The binder, a nanobody, covers a patch of the disulfide bond formation protein DsbA from Pseudomonadota that takes in the C-terminal helix, the proline-containing loop before it, and a loop near the N-terminus. All structures and binding effects here are predictions, not measurements, and may be mistaken.

Target sequence: MASIGLLVSVRENGGEPFARSAEGPANDQSPQAGVVVRPHSPVIGPVNAPVTIIEFFDPACEACRAMHPEVKRILRENADARLVLRYTPFHGKTSVLGISILEAARQQNRFAAVLEALMDAQPAWASHGREDSAIAWEFARKAGLDVAKARAYIATGVVEKVIAVDLADAKAAKISGTPSFFVNGTPLPRLDPALLSQLVRTEVKAKR

Starting nanobody: EVQLVESGGGLVQAGGSLRLSCVASGITDPDDPDAWYRQPPGNERDWVATILGDITVYADSVKGRFTVSRDNAKNTLYLQMNSLEPEDTATYYCWDRDNFIWGQGTLVTVSS

Here is the predicted structure of the unmutated complex.
Amino acid sequence: MASIGLLVSVRENGGEPFARSAEGPANDQSPQAGVVVRPHSPVIGPVNAPVTIIEFFDPACEACRAMHPEVKRILRENADARLVLRYTPFHGKTSVLGISILEAARQQNRFAAVLEALMDAQPAWASHGREDSAIAWEFARKAGLDVAKARAYIATGVVEKVIAVDLADAKAAKISGTPSFFVNGTPLPRLDPALLSQLVRTEVKAKR
Amino acid sequence: EVQLVESGGGLVQAGGSLRLSCVASGITDPDDPDAWYRQPPGNERDWVATILGDITVYADSVKGRFTVSRDNAKNTLYLQMNSLEPEDTATYYCWDRDNFIWGQGTLVTVSS
Repeated sequence: MASIGLLVSVRENGGEPFARSAEGPANDQSPQAGVVVRPHSPVIGPVNAPVTIIEFFDPACEACRAMHPEVKRILRENADARLVLRYTPFHGKTSVLGISILEAARQQNRFAAVLEALMDAQPAWASHGREDSAIAWEFARKAGLDVAKARAYIATGVVEKVIAVDLADAKAAKISGTPSFFVNGTPLPRLDPALLSQLVRTEVKAKR
Repeated sequence: EVQLVESGGGLVQAGGSLRLSCVASGITDPDDPDAWYRQPPGNERDWVATILGDITVYADSVKGRFTVSRDNAKNTLYLQMNSLEPEDTATYYCWDRDNFIWGQGTLVTVSS
């Protein structure tokens, strides 16, 4: 029984395809590189919601903390929307600390609780000039995280791979600051909670 | 069998204007948000503008100069481009998000 091998040269033949200017990018690509849901991406809200809000975020970012209550309100008001989070470590090792704790929390089904705790306590663990990892871990433990398991998980190096994927996507998406939002692929052009709410409500209406 | 055909591109001097059209044919979702993207020479595709119901949103680089609109009776998406700059030189594409299909593209060249 002969197996069907994958065609190796199916892509580019080096020449000029006819009608190249008449045809846009391939249909199997999203409209903007990097603005995708990854298997590891944390999801808040209904997994199968017809409206997806993608947020590129950094737990050490003050604007992310400030916007967080507005995003929660939008999710409460729109049962047909979900939030998908993309790690975007723009504040060096302080960001990596918060993301590592969050990714470990995801493994323990504690992501949302630990996210709330770290955002609420952000001024204490991500202050100017110096991160305070003991404070970040203390708040995560209070939110229900098994810290010993989390540290062991981080030591495997798997979190570094998750961060590398998300950072590459952020660069491909040309993310220049956090938070950055996309609603079913439409970028939020400026950080405006009312506009974000309006985009979400309009998409919810369009998907009914 | 959905097809999008852009037109209206061309060569224009800086400060000039062009109006792009994107005509949709075949079975399209009447509630789709429609969007314009552009690909500058040697660069990746950039988002330009989206019309979503009665909302229009624009990339910062074109805000105040470009206007997206739709004529549902003609199944046509428009992009009015004013105060064109050399940095606006690109192939412009329209996008149908529910069918995941691009138009053929129309080249806009803005000379200084």

Numbering runs sequentially along each chain and follows no antibody scheme. In the starting model, the binder's Y37, W95 and W102 gather around target P31, and its W47 lies against target P187 and P189. CDR2 meets that second loop and the helix, while CDR3 pairs with charges near the helix's end. Each variant is built on and compared with the reference, the best design so far.

## G53L

Judged against the reference, G53L is predicted to confer greatly diminished binding. The binder's G53, in CDR2, only grazes target T202, and the leucine variant cannot be placed reliably on the target. There may be no room for a side chain, or the loop may need a backbone shape that favors glycine. G53 stays.

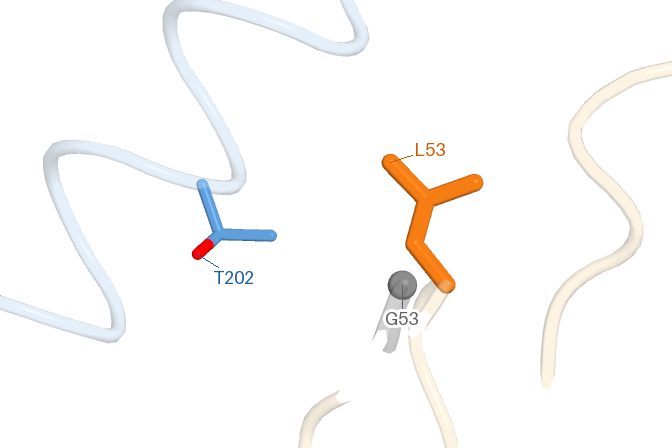
G53L laid onto the reference pose beside target T202, with the old side chain gray, the new one orange and the target's residues blue. Dashes in these pictures mark polar contacts in a single prediction; the text follows the consensus of the predictions, so the two can differ.

## R97P/N99D

All told, the R97P/N99D variant is expected to bind far more weakly. In CDR3, R97 forms a salt bridge with target E203, while N99 has no lasting contact. The variant finds no convincing binding position. Proline removes the charge and constrains the backbone, a plausible cause, though the added aspartate may contribute. Neither replacement is kept.

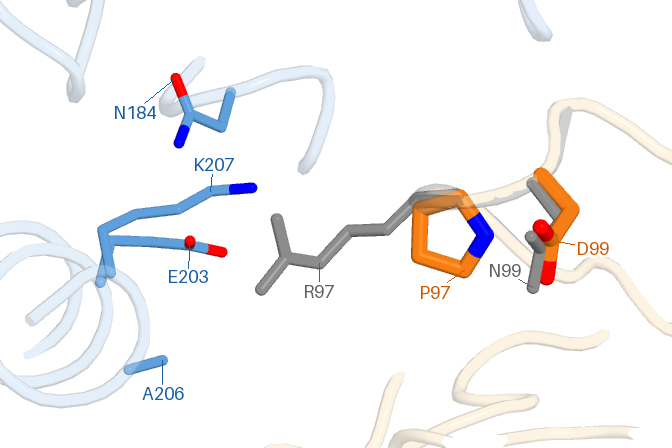
R97P/N99D laid onto the reference pose, with target N184, E203, A206 and K207.

## I55V/V57W

The I55V/V57W variant's affinity is estimated to be much lower than that of the reference. The binder's I55 rests on Q198, L199 and T202 of the target helix, and its V57 on target P189. Valine shortens one side chain while tryptophan greatly enlarges the other. Either could spoil the fit, and the variant's placement is too uncertain to tell. Both are dropped.

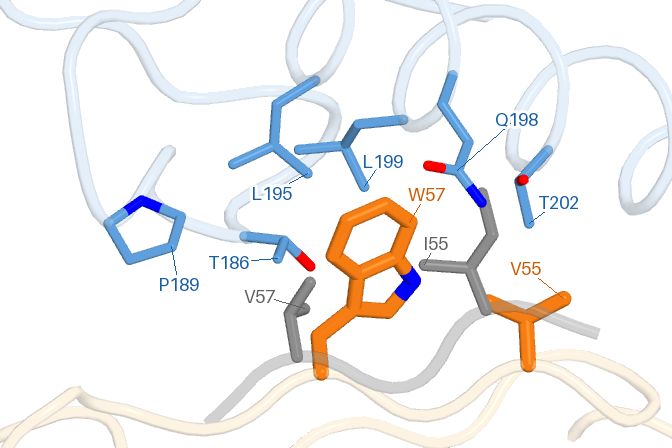
I55V/V57W with target P189, Q198, L199 and T202.

## D98V

Upon D98V, the complex is predicted to form far less readily. The binder's D98 makes a salt bridge with target K207, and with valine no dependable arrangement emerges. As a lone replacement, this suggests that the lysine needs an acidic partner. The reference is unchanged.

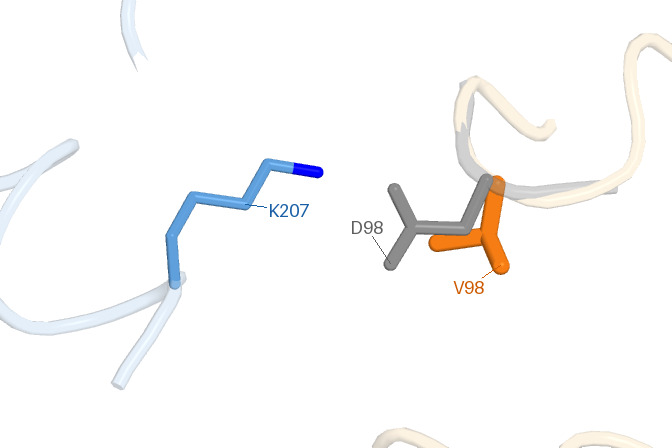
D98V laid onto the reference pose beside target K207.

## F100Y

Here F100Y is examined. Predicted binding is enhanced by it. The binder's F100, in CDR3, only brushes target N27, whereas tyrosine lies against target Q29, and the nanobody shifts on the surface. The added hydroxyl may make the ring a better match for this polar loop, though the shift could also matter. This variant becomes the reference.

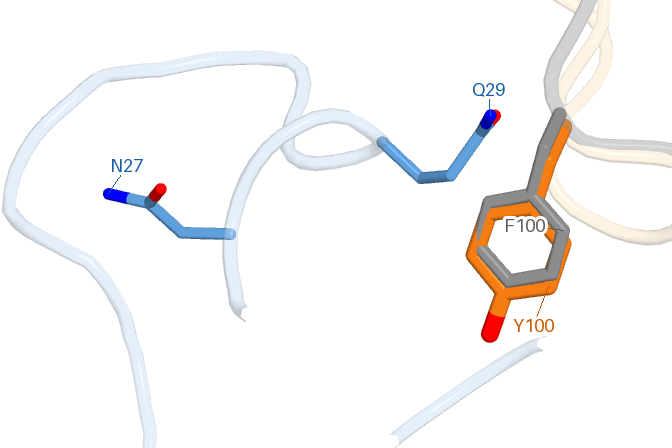
F100Y with target N27 and Q29.

## I55Y

Judged against the reference, I55Y confers much weaker computed binding. The binder's I55 now sits against target Q198 and T202, and the tyrosine variant has no well-defined position. A large, rigid ring is probably too bulky for this spot on the helix. I55 is retained.

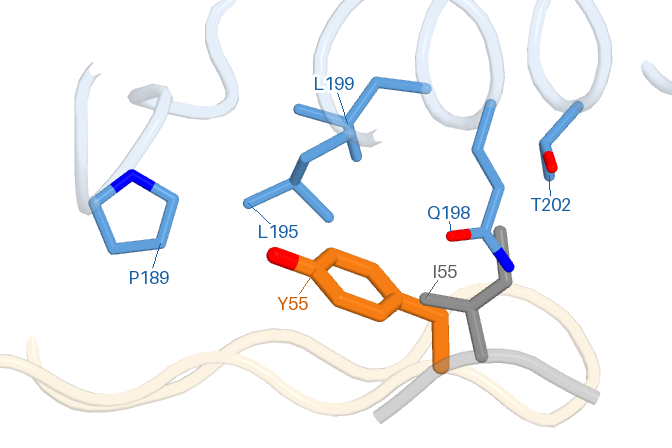
I55Y with target L195, Q198, L199 and T202.

## I55V/R97S

All told, the I55V/R97S variant is predicted to bind much more weakly. Valine trims the side chain that meets target Q198 and T202, and serine cannot reproduce arginine's salt bridge to target E203. The modelled complex is unreliable, and the two effects cannot be separated. The reference stands.

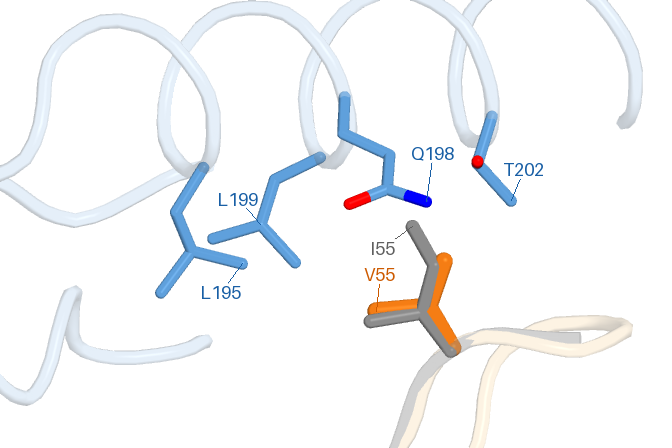
I55V laid onto the reference pose, with target L195, Q198, L199 and T202.

## Y58H/D98I

The Y58H/D98I variant's affinity is estimated to fall far below that of the reference. The binder's Y58 hardly reaches target P189, while its D98 pairs with target K207. No clear binding mode remains. By analogy with D98V, losing the acid is the likelier cause, although Y58H is not tested alone. Neither is carried forward.

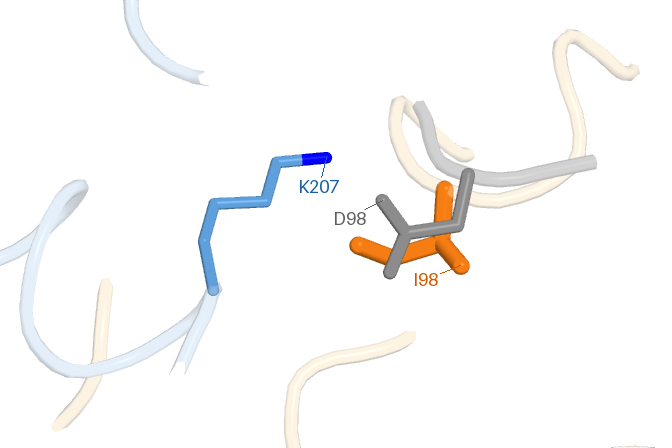
D98I beside target K207.

## L52V/I55P

Upon L52V/I55P, the complex is expected to form much less readily. Both CDR2 residues lean on the target helix, L52 on E203 and I55 on Q198 and T202. The variant's own contacts cannot be established, but both new side chains have less reach, and proline may also distort the loop. The pair is discarded.

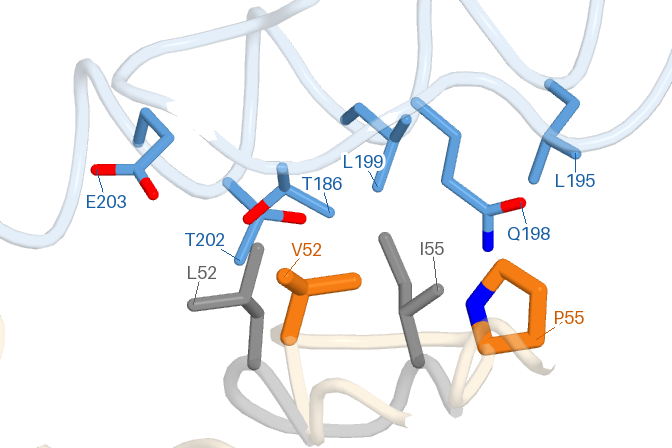
L52V/I55P laid onto the reference pose, with target Q198, L199, T202 and E203.

## L52S/I55L

Here L52S/I55L is examined. Modelled binding is improved by it. At binder position 52, packing against target E203 gives way to hydrogen bonds from serine to T202 and E203. Leucine at 55 keeps target Q198, leaves T202, and reaches the nonpolar L195 and L199. The binder's W47 also gains a contact with target T186. The hydrogen bonds, the hydrophobic packing or both may account for the gain, and the two replacements enter the reference together.

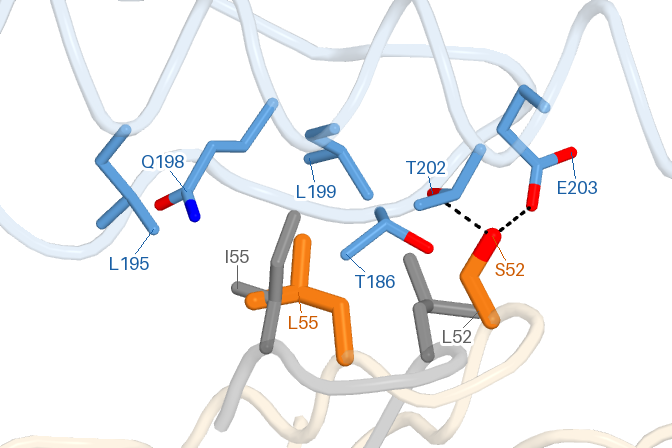
L52S/I55L with target L195, Q198, L199, T202 and E203.

## V57A/R97Y

Judged against the reference, V57A/R97Y is predicted to confer sharply diminished binding. The binder's V57 has no persistent contact at this stage, whereas its R97 lies against target E203 and forms a salt bridge with it. The variant does not settle clearly on the target. Tyrosine removes a possible repulsion from target K207, but losing the bridge probably outweighs that, and alanine may add its own cost. Both are set aside.

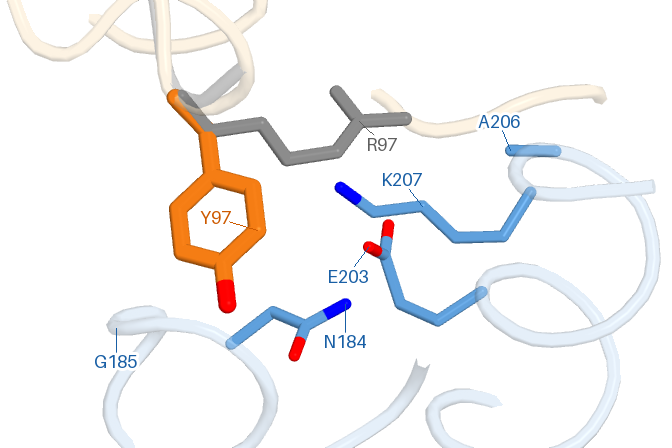
R97Y laid onto the reference pose, with target N184, E203, A206 and K207.

## D31M/R97A

All told, the D31M/R97A variant is computed to bind far more weakly. The binder's D31, in CDR1, touches target A206, and its R97 pairs with target E203. The variant yields no trustworthy complex. Methionine's part is unknown, but the result matches those of the other variants lacking R97. The reference remains as it is.

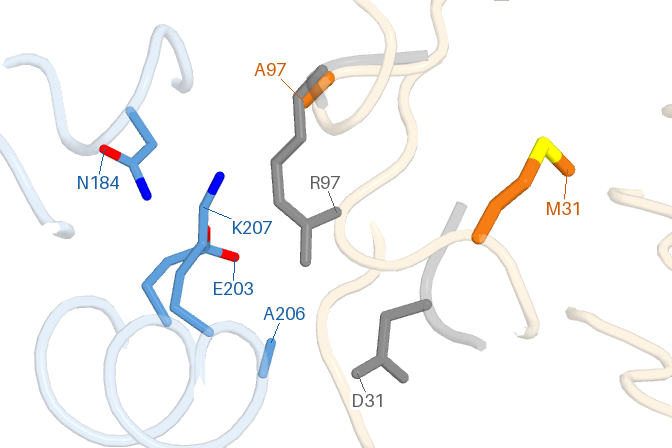
D31M/R97A laid onto the reference pose, with target N184, E203, A206 and K207.

## W95R/Y100D

The W95R/Y100D variant's affinity is estimated to be far lower than that of the reference. The binder's W95 covers target P31 and its Y100 lies along target Q29. With both rings exchanged for charged groups, the nanobody's position becomes uncertain. Aromatic faces pack well against proline, so losing W95 is a plausible cause, but the aspartate could also be repelled by target D28. Neither is adopted.

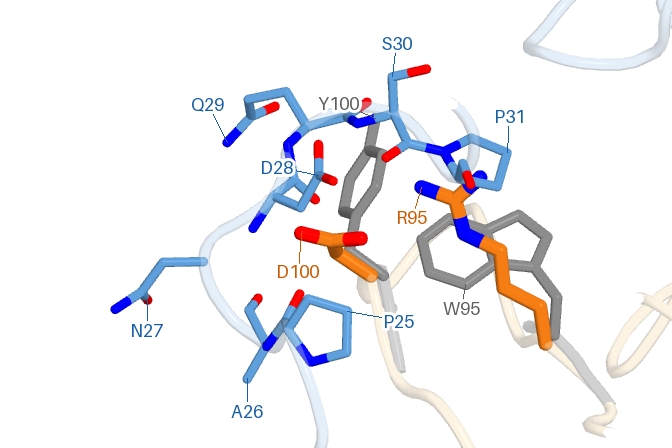
W95R/Y100D with target N27, D28, Q29 and P31.

## S52I/D98E

Upon S52I/D98E, the complex is predicted to form more readily. Isoleucine trades serine's hydrogen bonds for packing against the same target residues, T202 and E203. Glutamate preserves the salt bridge to target K207 with a longer side chain. Elsewhere, the binder's L55 exchanges target L195 for T202, and its W47 loses target T186. Target R190 gains a salt bridge from binder D60 and a contact with binder K63. Closer packing, a better-placed charge or these wider adjustments could explain the result. The variant becomes the reference.

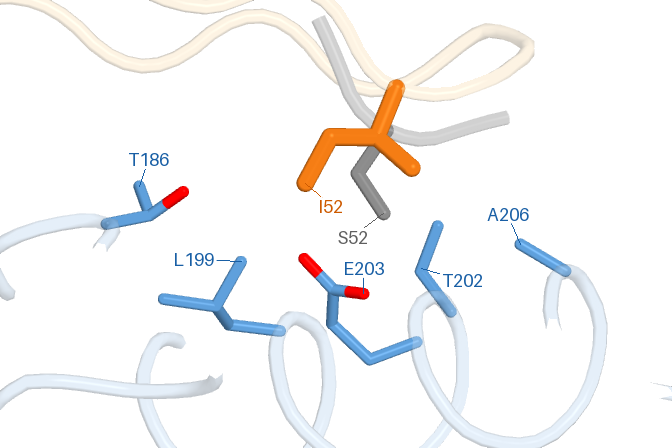
S52I with target T186, L199, T202, E203 and A206.

## V57I/Y100H

Here V57I/Y100H is examined. Binding is predicted to be enhanced by it. The binder's V57 lacks a stable contact, but isoleucine, one carbon larger, reaches target P189. The binder's Y100 lies against target Q29 and hydrogen-bonds to its backbone, whereas histidine only skims target N27, D28 and Q29. The contacts suggest a benefit at 57 and explain none at 100, but neither replacement is tested alone. Both are kept.

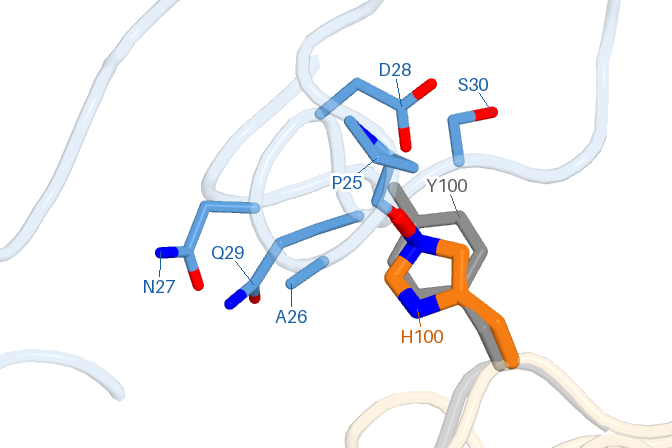
Y100H with target N27, D28 and Q29.

## What the target favors

The best design overall carries L52I/I55L/V57I/D98E/F100H and is predicted to bind far better than the start, with a confidently modelled interface.

Final nanobody: EVQLVESGGGLVQAGGSLRLSCVASGITDPDDPDAWYRQPPGNERDWVATIIGDLTIYADSVKGRFTVSRDNAKNTLYLQMNSLEPEDTATYYCWDRENHIWGQGTLVTVSS

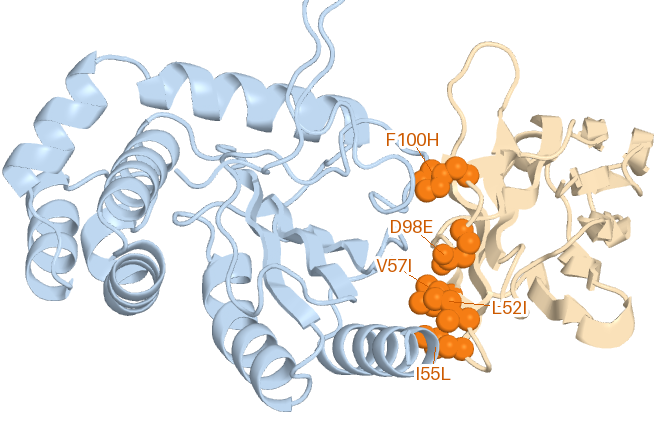
The whole final complex, with the target pale blue, the binder pale orange and the side chains that differ from the start as orange spheres.

The predictions favor complementary charges at the end of the target helix: arginine at binder position 97 for target E203, and an acid at 98 for target K207. In the final model, R97 also touches target Q29 and hydrogen-bonds to the backbone of target N184. Every variant lacking either charge fares much worse, although only position 98 is tested alone.

In CDR2, they favor medium-sized aliphatic side chains, with I52 against target T202 and E203, L55 against target Q198, L199 and T202, and I57 against target P189. Position 52 also accepts a hydrogen-bonding serine. Aromatic binder residues cover the target's prolines, Y37, W95 and W102 at P31 and W47 at P187 and P189. A polar ring, tyrosine or histidine, appears to suit binder position 100.

The predictions argue against leucine in place of the binder's G53, tyrosine at 55, and a hydrophobic residue at 98. On the weaker evidence of paired replacements, they also disfavor removing R97, valine or proline at 55, tryptophan at 57, and charged residues in place of the rings at 95 and 100.